The target is a nucleoid-associated protein of the YbaB/EbfC family, from Chloroflexota.

Target sequence: MSRQKNKPNKLSKGAGGIKGKFKQIQQLKQMQEEMKKTRSALAKEVVTVVSSEGGVTIEITGDQRVENILISKEFFASVDAKSLEDVLVKSVNEAIEQSQSLAASRLEKLTSGLGLGLS

Starting nanobody, numbered sequentially: QVQLQESGGGLVMTGGSLRLSCAVSGRTLNEAAYAWFRQAPGKEREFVSGMRLADDRTYSADSVKDRFTISRDKTKNTVYLQMNSLKPEDTAVYYCAASRVMIRTPGGIILGNLYWGQGTQVTVSS

Structure prediction before any mutation:
């Protein structure tokens, strides 16, 4: 029942024949369609991240497009340009990381049963 | 750190109403959303209702959206869940939650890096 560890996983029948290559091509095409759907869905998802200092809010899509940066009037009045720039760098990078984590989570869910091995 | 303390749970008859409160303390300027979740015995914790703090836009699960309303009082730093027309299937522990990260999807919202309160029991009897 479990003695076939050293054999290749037979994802296709006919081990490299025409039938086996056709099934692999179908699986790759199906994978590409699901990845395209995942990417399209991520583009419609918006991650909202508030800076750890407060006062700055970043809205970024799941495919890493920043849609909005909101700076509260109170925070703006309390900082100079250099301090604001520093907070923005940190906040945008955190937003990118959160968007990347969302995308990675969706890809991991998609590939969990297929053994895709993305790293 | 944000700290959350729920209150207002209890026993109520079918068709009745309750208002849950969540006292919010600590660093509150850092939150993107407050939300309510619930967990019935033997089930996974599920989203009930949430509020995006930038514009107070609200989101609710389909099962409760015509009966439950999330709101807040900024002067008291308190988040509320008004629950009307309660049903036995609403019986659960209700948790207040906060997050600096909110994800808006076509199907609703997802909150990342949640801070949870202790929970308050709501029991709806027939």
């Amino acid at each position: 029942m479990s003695r076939q560890k050293n054999k290749p996983n037979k994802l296709s029948k006919g081990a490299g024949g025409i039938k086996g290559k056709f099934k692999q091509i179908q699986q790759l095409k199906q994978m590409q369609e699901e990845m395209k759907k995942t990417r399209s869905a991520l583009a419609k998802e918006v991650v909202t991240v508030v800076s750890s200092e407060g006062g700055v809010t970043i809205e970024i899509t799941g495919d890493q497009r920043v849609e909005n940066i909101l700076i509260s009037k109170e925070f703006f009045a309390s900082v100079d340009a250099k301090s604001l720039e520093d907070v923005l760098v940190k906040s945008v990078n955190e937003a990118i990381e959160q968007s990347q984590s969302l995308a990675a989570s969706r890809l991991e869910k998609l590939t969990s049963g297929l053994g895709l091995g993305l790293s | 750190q944000v700290q959350l303390q729920e209150s207002g749970g209890g026993l109520v008859m079918t068709g009745g109403s309750l208002r849950l409160s969540c006292a919010v303390s600590g660093r509150t300027l850092n939150e993107a959303a407050y939300a309510w979740f619930r967990q019935a015995p033997g089930k996974e914790r599920e989203f009930v209702s949430g509020m995006r703090l930038a514009d107070d836009r609200t989101y609710s699960a389909d099962s409760v959206k015509d009966r439950f309303t999330i709101s807040r009082d900024k002067t008291k730093n308190t988040v509320y869940l008004q629950m009307n027309s309660l049903k036995p299937e609403d019986t659960a522990v209700y948790y207040c939650a906060a997050s600096r990260v909110m994800i808006r999807t076509p199907g609703g919202i997802i909150l990342g890096n949640l801070y949870w309160g202790q929970g308050t029991q709501v029991t709806v009897s027939s």

Every structure and binding effect described here comes from computation, not from experiment.

## Step 1: Position 103

Q: The starting design, the first incumbent, has no reliably modelled pose, so its CDR3 residue Ile103 has no assignable contacts. If Ile103 to Asn were the only difference, would predicted binding remain the same?

A: No, it would decrease. The pose stays uncertain, so contacts cannot explain the loss.

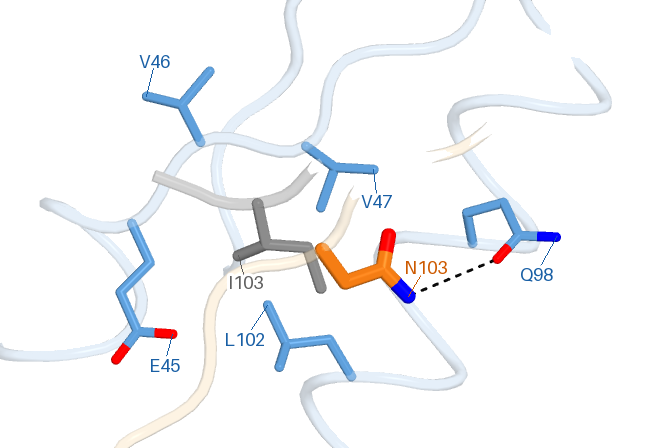
Ile103 to Asn near target Val47 and Leu102, with the old side chain gray, the new one orange and target residues blue. Dashes in these pictures mark polar contacts in a single prediction; the text goes by what most predictions agree on, which may be fewer bonds.

## Step 2: Position 103

Q: Ile103 still has no defined partners. For Ile103 to Gly, which way does predicted binding move?

A: Downward, again without a dependable pose. Both replacements remove a branched hydrophobic side chain, which may be useful here.

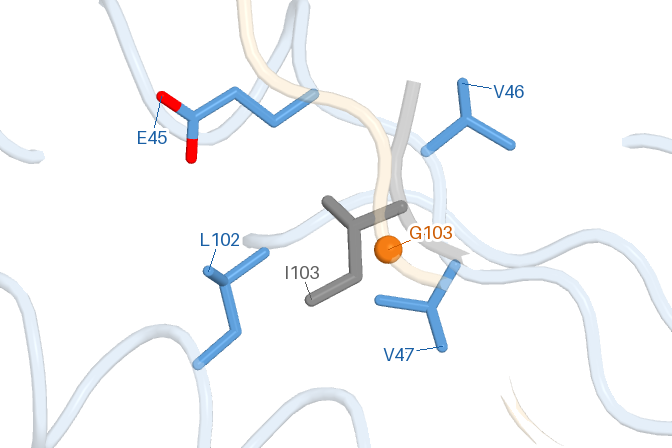
Ile103 to Gly near target Val46, Val47 and Leu102.

## Step 3: Position 102

Q: The contacts of binder Met102, in CDR3, are likewise unknown. Would the Met102 to Val variant be expected to bind less well than the incumbent?

A: No, far better binding is predicted, and the change is kept. A credible pose emerges, with Val102 resting against target Thr48 and forming a backbone-to-backbone hydrogen bond with it. Valine favors extended conformations, so it may help CDR3 pair with this target strand.

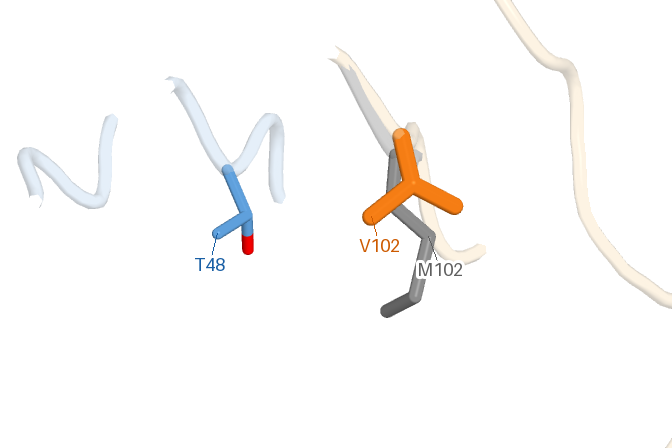
Met102 to Val beside target Thr48.

## Step 4: Position 100

Q: In CDR3, Arg100 hydrogen bonds to the backbone of target Val50, lies against Ser52 and forms a salt bridge with Glu94. Does Arg100 to Asn weaken or strengthen the predicted association?

A: It weakens it greatly, and the pose becomes uncertain. Short, neutral asparagine cannot supply the salt bridge, which probably helps anchor the loop.

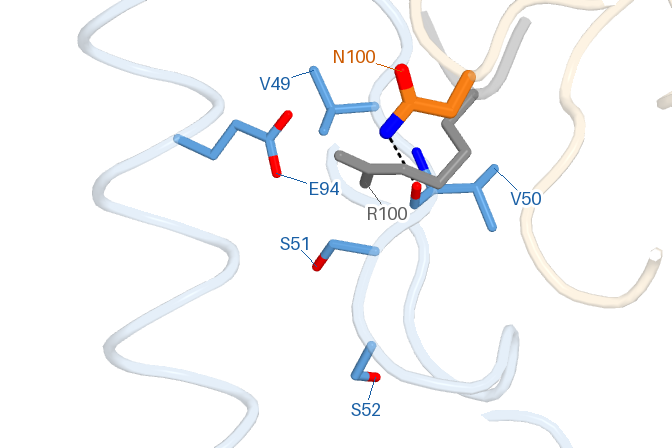
Arg100 to Asn near target Val50, Ser52 and Glu94.

## Step 5: Position 103

Q: Ile103 now nestles against target Val47 and Leu102. Does Ile103 to Met disrupt the modelled association?

A: Yes, severely. Methionine touches the same residues, but binder Arg52 loses its hydrogen bond to target Thr48, and binder Val102 its packing there. Hydrophobicity alone seems insufficient; isoleucine's branched shape may steady the surrounding strand.

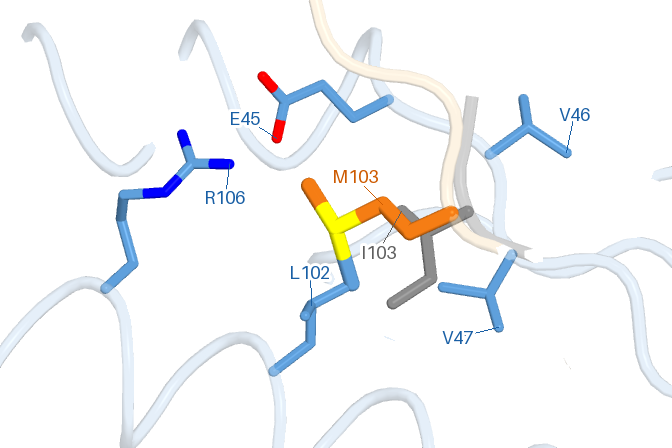
Ile103 to Met near target Val47 and Leu102.

## Step 6: Positions 103 and 106

Q: Ile103 contacts target Val47 and Leu102, while Pro106, also in CDR3, grazes target Glu45. Would Ile103 to Tyr with Pro106 to Tyr be expected to raise or lower binding?

A: Lower it, most likely by a lot. No reliable pose remains. A ring at 103 might crowd the site, or losing proline might loosen the loop; the two effects cannot be separated.

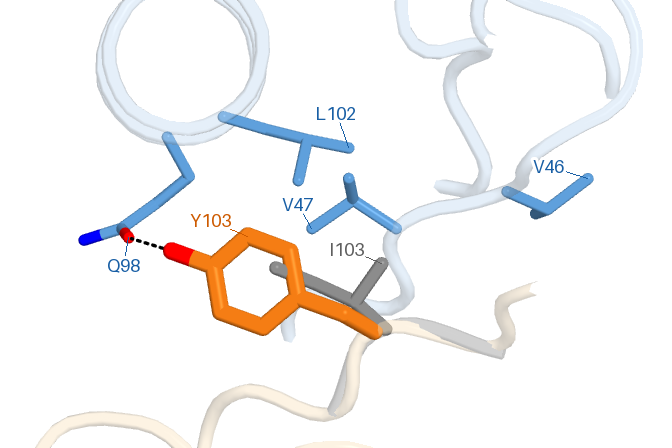
Ile103 to Tyr near target Val47, Gln98 and Leu102.

## Step 7: Positions 30 and 103

Q: In CDR1, Asn30 hydrogen bonds to the backbone of target Ser52, and Ile103 keeps its hydrophobic contacts. If Asn30 to Tyr and Ile103 to Leu were the only differences, would predicted binding remain the same?

A: No, it would fall sharply, and the pose is no longer clear. Leucine branches farther from the backbone than isoleucine, and tyrosine is much bulkier than asparagine. Either could be responsible.

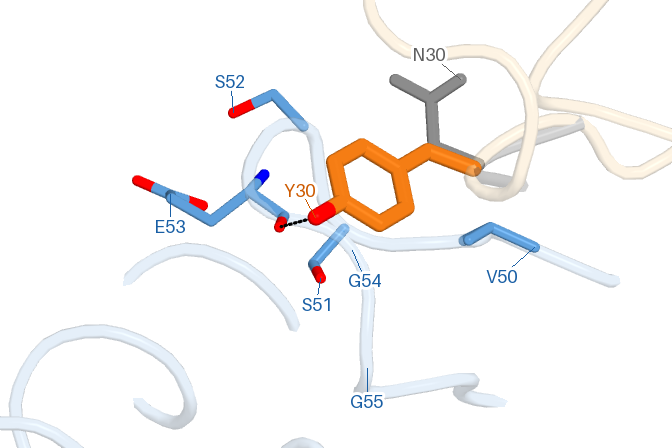
Asn30 to Tyr near target Ser52, Glu53 and Gly54.

## Step 8: Position 101

Q: Val101, in CDR3, sits against target Val49 and Gln98. For Val101 to Ser, what is the direction of any predicted effect?

A: Steeply downward, with no trustworthy pose. Small, polar serine probably cannot fill the space that valine occupies between the target's strand and helix.

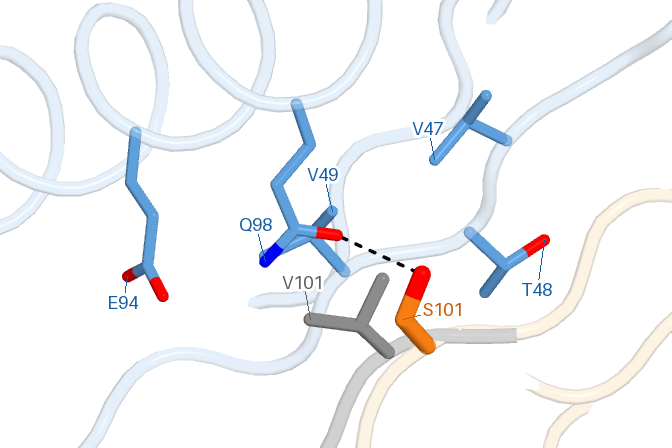
Val101 to Ser near target Val49 and Gln98.

## Step 9: Positions 30 and 52

Q: Asn30 hydrogen bonds to the backbone of target Ser52, and the binder's CDR2 residue Arg52 to target Thr48. Is weaker binding expected from Asn30 to Thr with Arg52 to Tyr?

A: No, better binding is predicted, and both changes join the incumbent. Tyr52 packs against target Thr48 and hydrogen bonds to it and to Glu59. Thr30 only brushes the target from Val50 to Gly54, but binder Arg27 now bonds to the Ser52 backbone, and binder Leu29 gains contacts with target Gly54 and Gly55. These gains apparently outweigh the packing lost by binder Val102 on Thr48 and Ile103 on Val47, though this step cannot divide the credit.

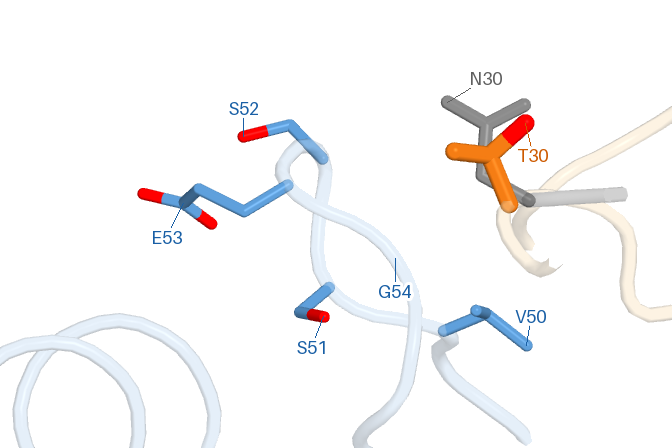
Asn30 to Thr along target Val50 to Gly54.

## Step 10: Positions 101 and 106

Q: Val101 packs against target Val49 and Gln98, and Pro106 lightly touches target Lys44 and Glu45. Does Val101 to Trp with Pro106 to Trp strengthen or weaken the predicted association?

A: It weakens it greatly. Trp101 keeps valine's partners, while Trp106 makes no lasting contact. Binder Arg27 shifts from target Ser52 to Glu53, and binder Arg104 gains packing on target Val46. The contacts do not explain so large a loss.

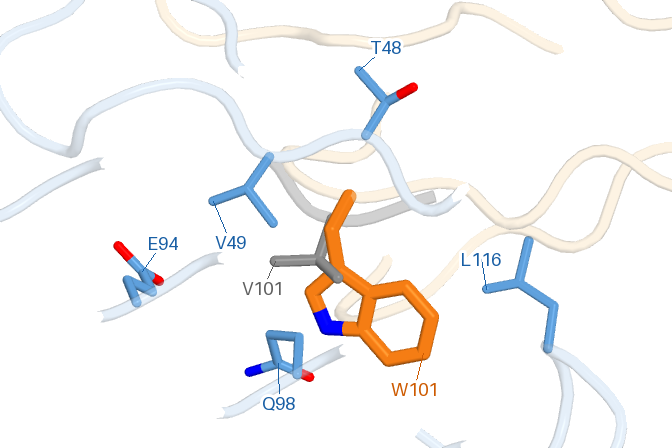
Val101 to Trp near target Val49, Glu94 and Gln98.

## Step 11: Position 29

Q: In CDR1, Leu29 lies against target Gly54 and Gly55 and shares a backbone hydrogen bond with Gly55. Does Leu29 to Asn disrupt the modelled association?

A: No, it is about the same, and the incumbent keeps leucine. Asn29 loses the packing but retains the bond, while binder Arg104 gains contact with target Val46. The backbone may matter more here than the side chain.

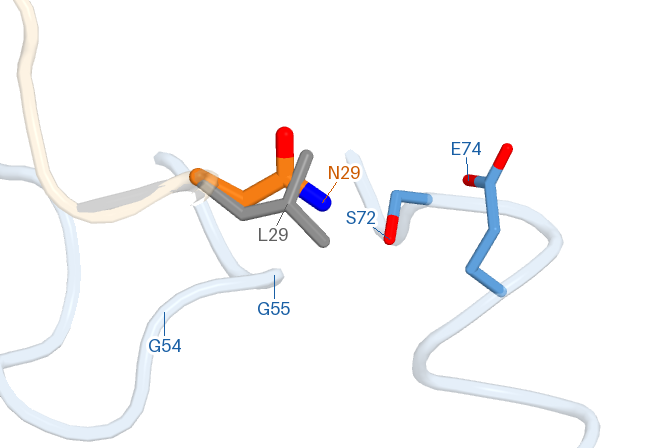
Leu29 to Asn near target Gly54 and Gly55.

## Step 12: Position 52

Q: Binder Tyr52 covers target Thr48 and hydrogen bonds to Thr48 and Glu59. Would Tyr52 to Asp be expected to raise or lower binding?

A: Lower it, most likely. Asp52 makes no stable contact, and binder Arg27 and Leu29 lose their bonds to the target loop, although Ile103 regains target Val47. Aspartate is probably too short, and its charge may repel Glu59.

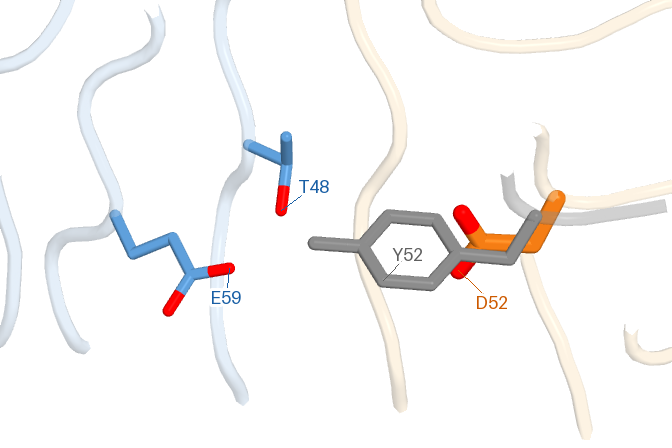
Tyr52 to Asp near target Thr48 and Glu59.

## Step 13: Position 112

Q: Gly112, in CDR3, has no consistent contact with the target. If Gly112 to Leu were the only difference, would predicted binding remain the same?

A: No, it would increase, and the change is carried forward. Leu112 only skims target Gln98, while binder Arg27 gains packing and a backbone hydrogen bond with target Glu53. The benefit may be indirect, since replacing glycine can restrain a flexible loop.

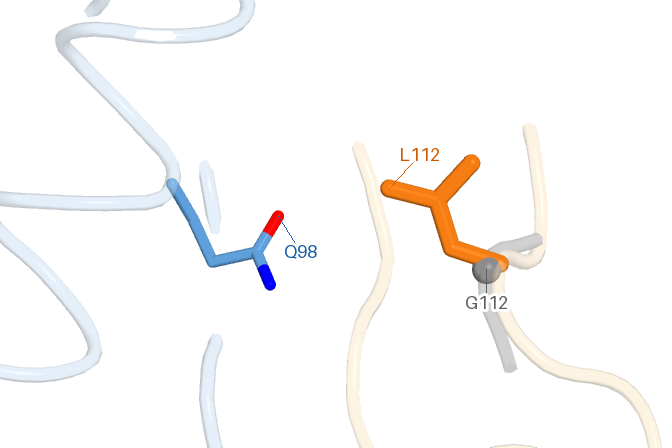
Gly112 to Leu near target Gln98.

## Step 14: Position 52

Q: Binder Tyr52 still engages target Thr48 and Glu59. For Tyr52 to Arg, which restores the starting residue, which way does predicted binding move?

A: Far downward. Arg52 hydrogen bonds to Thr48 and forms a salt bridge with Glu59, but binder Arg104 loses its own bridge to that glutamate. Binder Val102 and Ile103 recover packing on target Thr48 and Val47 without making up the loss. The arginines may compete, whereas neutral tyrosine can share Glu59. This isolates tyrosine's advantage in the current design.

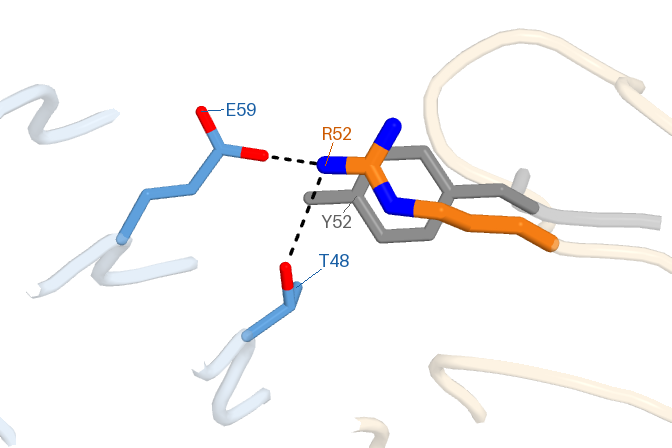
Tyr52 to Arg near target Thr48 and Glu59.

## Step 15: Position 104

Q: In CDR3, Arg104 forms a backbone hydrogen bond with target Val46 and a salt bridge with Glu59. Would the Arg104 to Asn variant be expected to bind less well?

A: Yes, much weaker binding is predicted. The backbone bond survives but the salt bridge goes, suggesting that arginine's reach and charge are important.

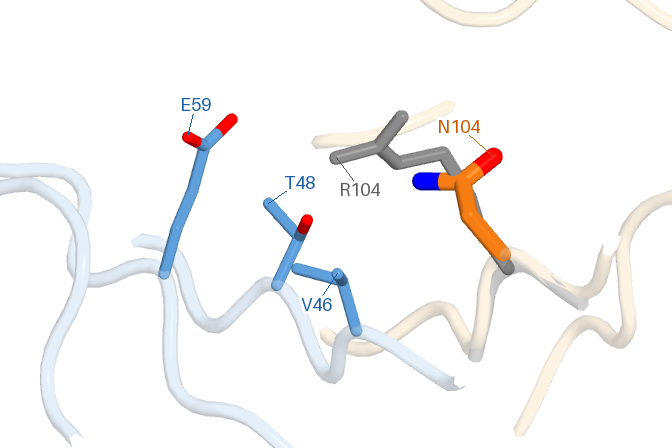
Arg104 to Asn near target Val46 and Glu59.

## Step 16: Positions 31 and 101

Q: Glu31, in CDR1, grazes target Val50, and Val101 rests on target Val49 and Gln98. Does Glu31 to Val with Val101 to Arg weaken or strengthen the predicted association?

A: It weakens it greatly. Val31 remains peripheral. Arg101 keeps contact with Gln98 and forms a salt bridge with target Glu94, and binder Pro106 meets target Lys44. Packing on Val49 disappears, a plausible cost, though either change could contribute.

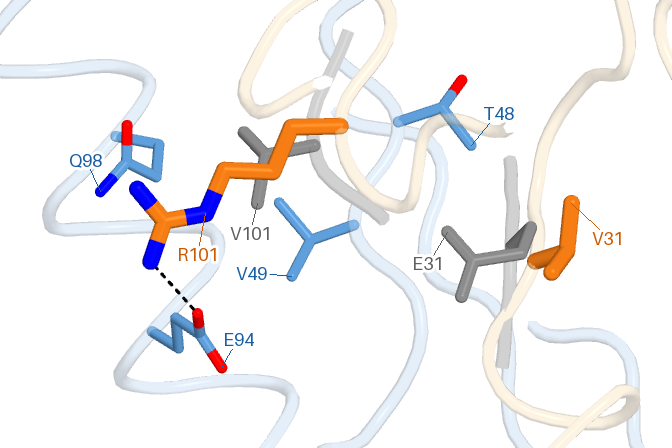
Val101 to Arg, made with Glu31 to Val, near target Val49, Glu94 and Gln98.

## Step 17: Position 101

Q: The incumbent's Val101 still contacts target Val49 and Gln98. Does Val101 to Arg alone disrupt the modelled association?

A: Yes, severely. Arg101 bridges to target Glu94 and both packs against and hydrogen bonds to Gln98, while binder Pro106 again reaches target Lys44. However, the Val49 contact vanishes, as do the bonds from binder Arg100 to target Val50 and binder Leu29 to target Gly55. A new salt bridge apparently cannot replace a compact hydrophobic fit that supports backbone pairing.

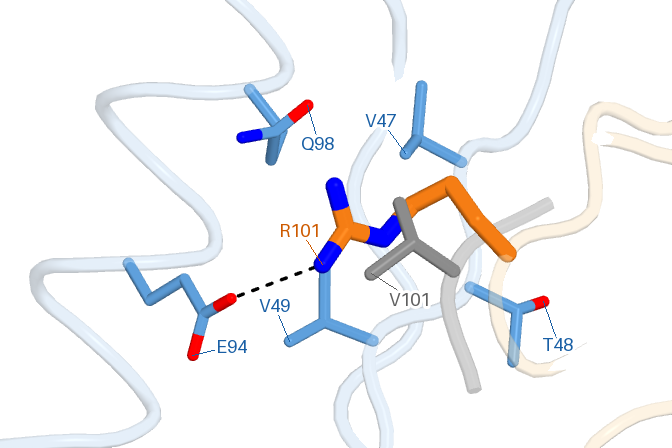
Val101 to Arg near target Val49, Glu94 and Gln98.

## Step 18: Positions 27 and 52

Q: In CDR1, Arg27 lies against target Glu53 and bonds to its backbone, while binder Tyr52 holds target Thr48 and Glu59. Would Arg27 to Phe with Tyr52 to Pro be expected to raise or lower binding?

A: Lower it, most likely by a wide margin. Phe27 settles on target Ser52, and Pro52 has no persistent partner. Binder Glu31 gains packing on target Val50, but Leu29 loses its bond to target Gly55. Neither new side chain can hydrogen bond, so both may contribute.

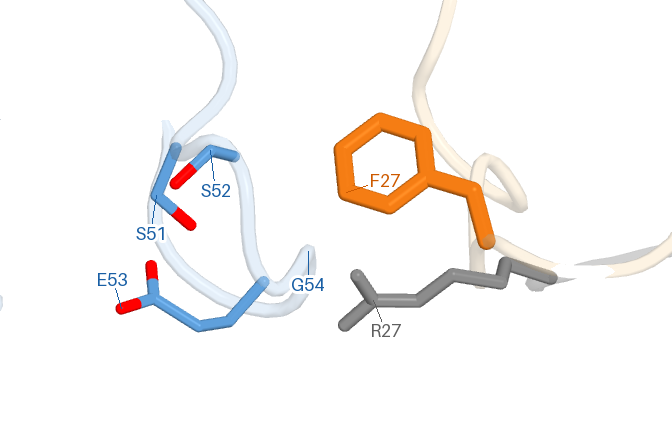
Arg27 to Phe near target Ser52 and Glu53.

## What this target wants

The best design carries Asn30 to Thr, Arg52 to Tyr, Met102 to Val and Gly112 to Leu. It has a confidently modelled interface and is predicted to bind far better than the start.

Final sequence: QVQLQESGGGLVMTGGSLRLSCAVSGRTLTEAAYAWFRQAPGKEREFVSGMYLADDRTYSADSVKDRFTISRDKTKNTVYLQMNSLKPEDTAVYYCAASRVVIRTPGGIILLNLYWGQGTQVTVSS

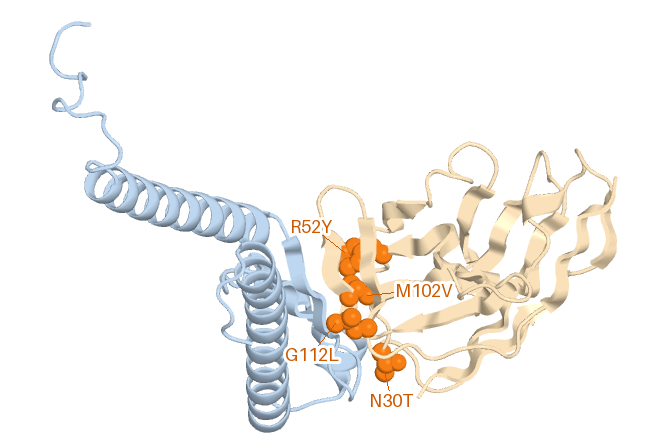
The final complex, with the target pale blue, the binder pale orange and side chains that differ from the start as orange spheres.

The predictions favor an extended CDR3 whose residues 100, 102 and 104 pair backbones with target Val50, Thr48 and Val46. Its center prefers branched hydrophobic side chains: Val101 against target Val49 and Gln98, valine at 102, and Ile103 against target Leu102. Long, positive side chains flank them, with Arg100 reaching target Glu94 and Arg104 reaching target Glu59.

In CDR2, the predictions favor tyrosine at 52, which covers target Thr48 and shares Glu59. CDR1 holds the target loop from Glu53 to Gly55 through Arg27 and the backbone of residue 29, where leucine and asparagine both serve. Leucine is preferred to glycine at binder position 112, despite little direct contact.

The predictions argue against shortening and neutralizing the arginines at 100 and 104, placing serine or arginine at 101, or putting either aspartate or arginine at 52. They also discourage replacing Ile103, even with hydrophobic methionine.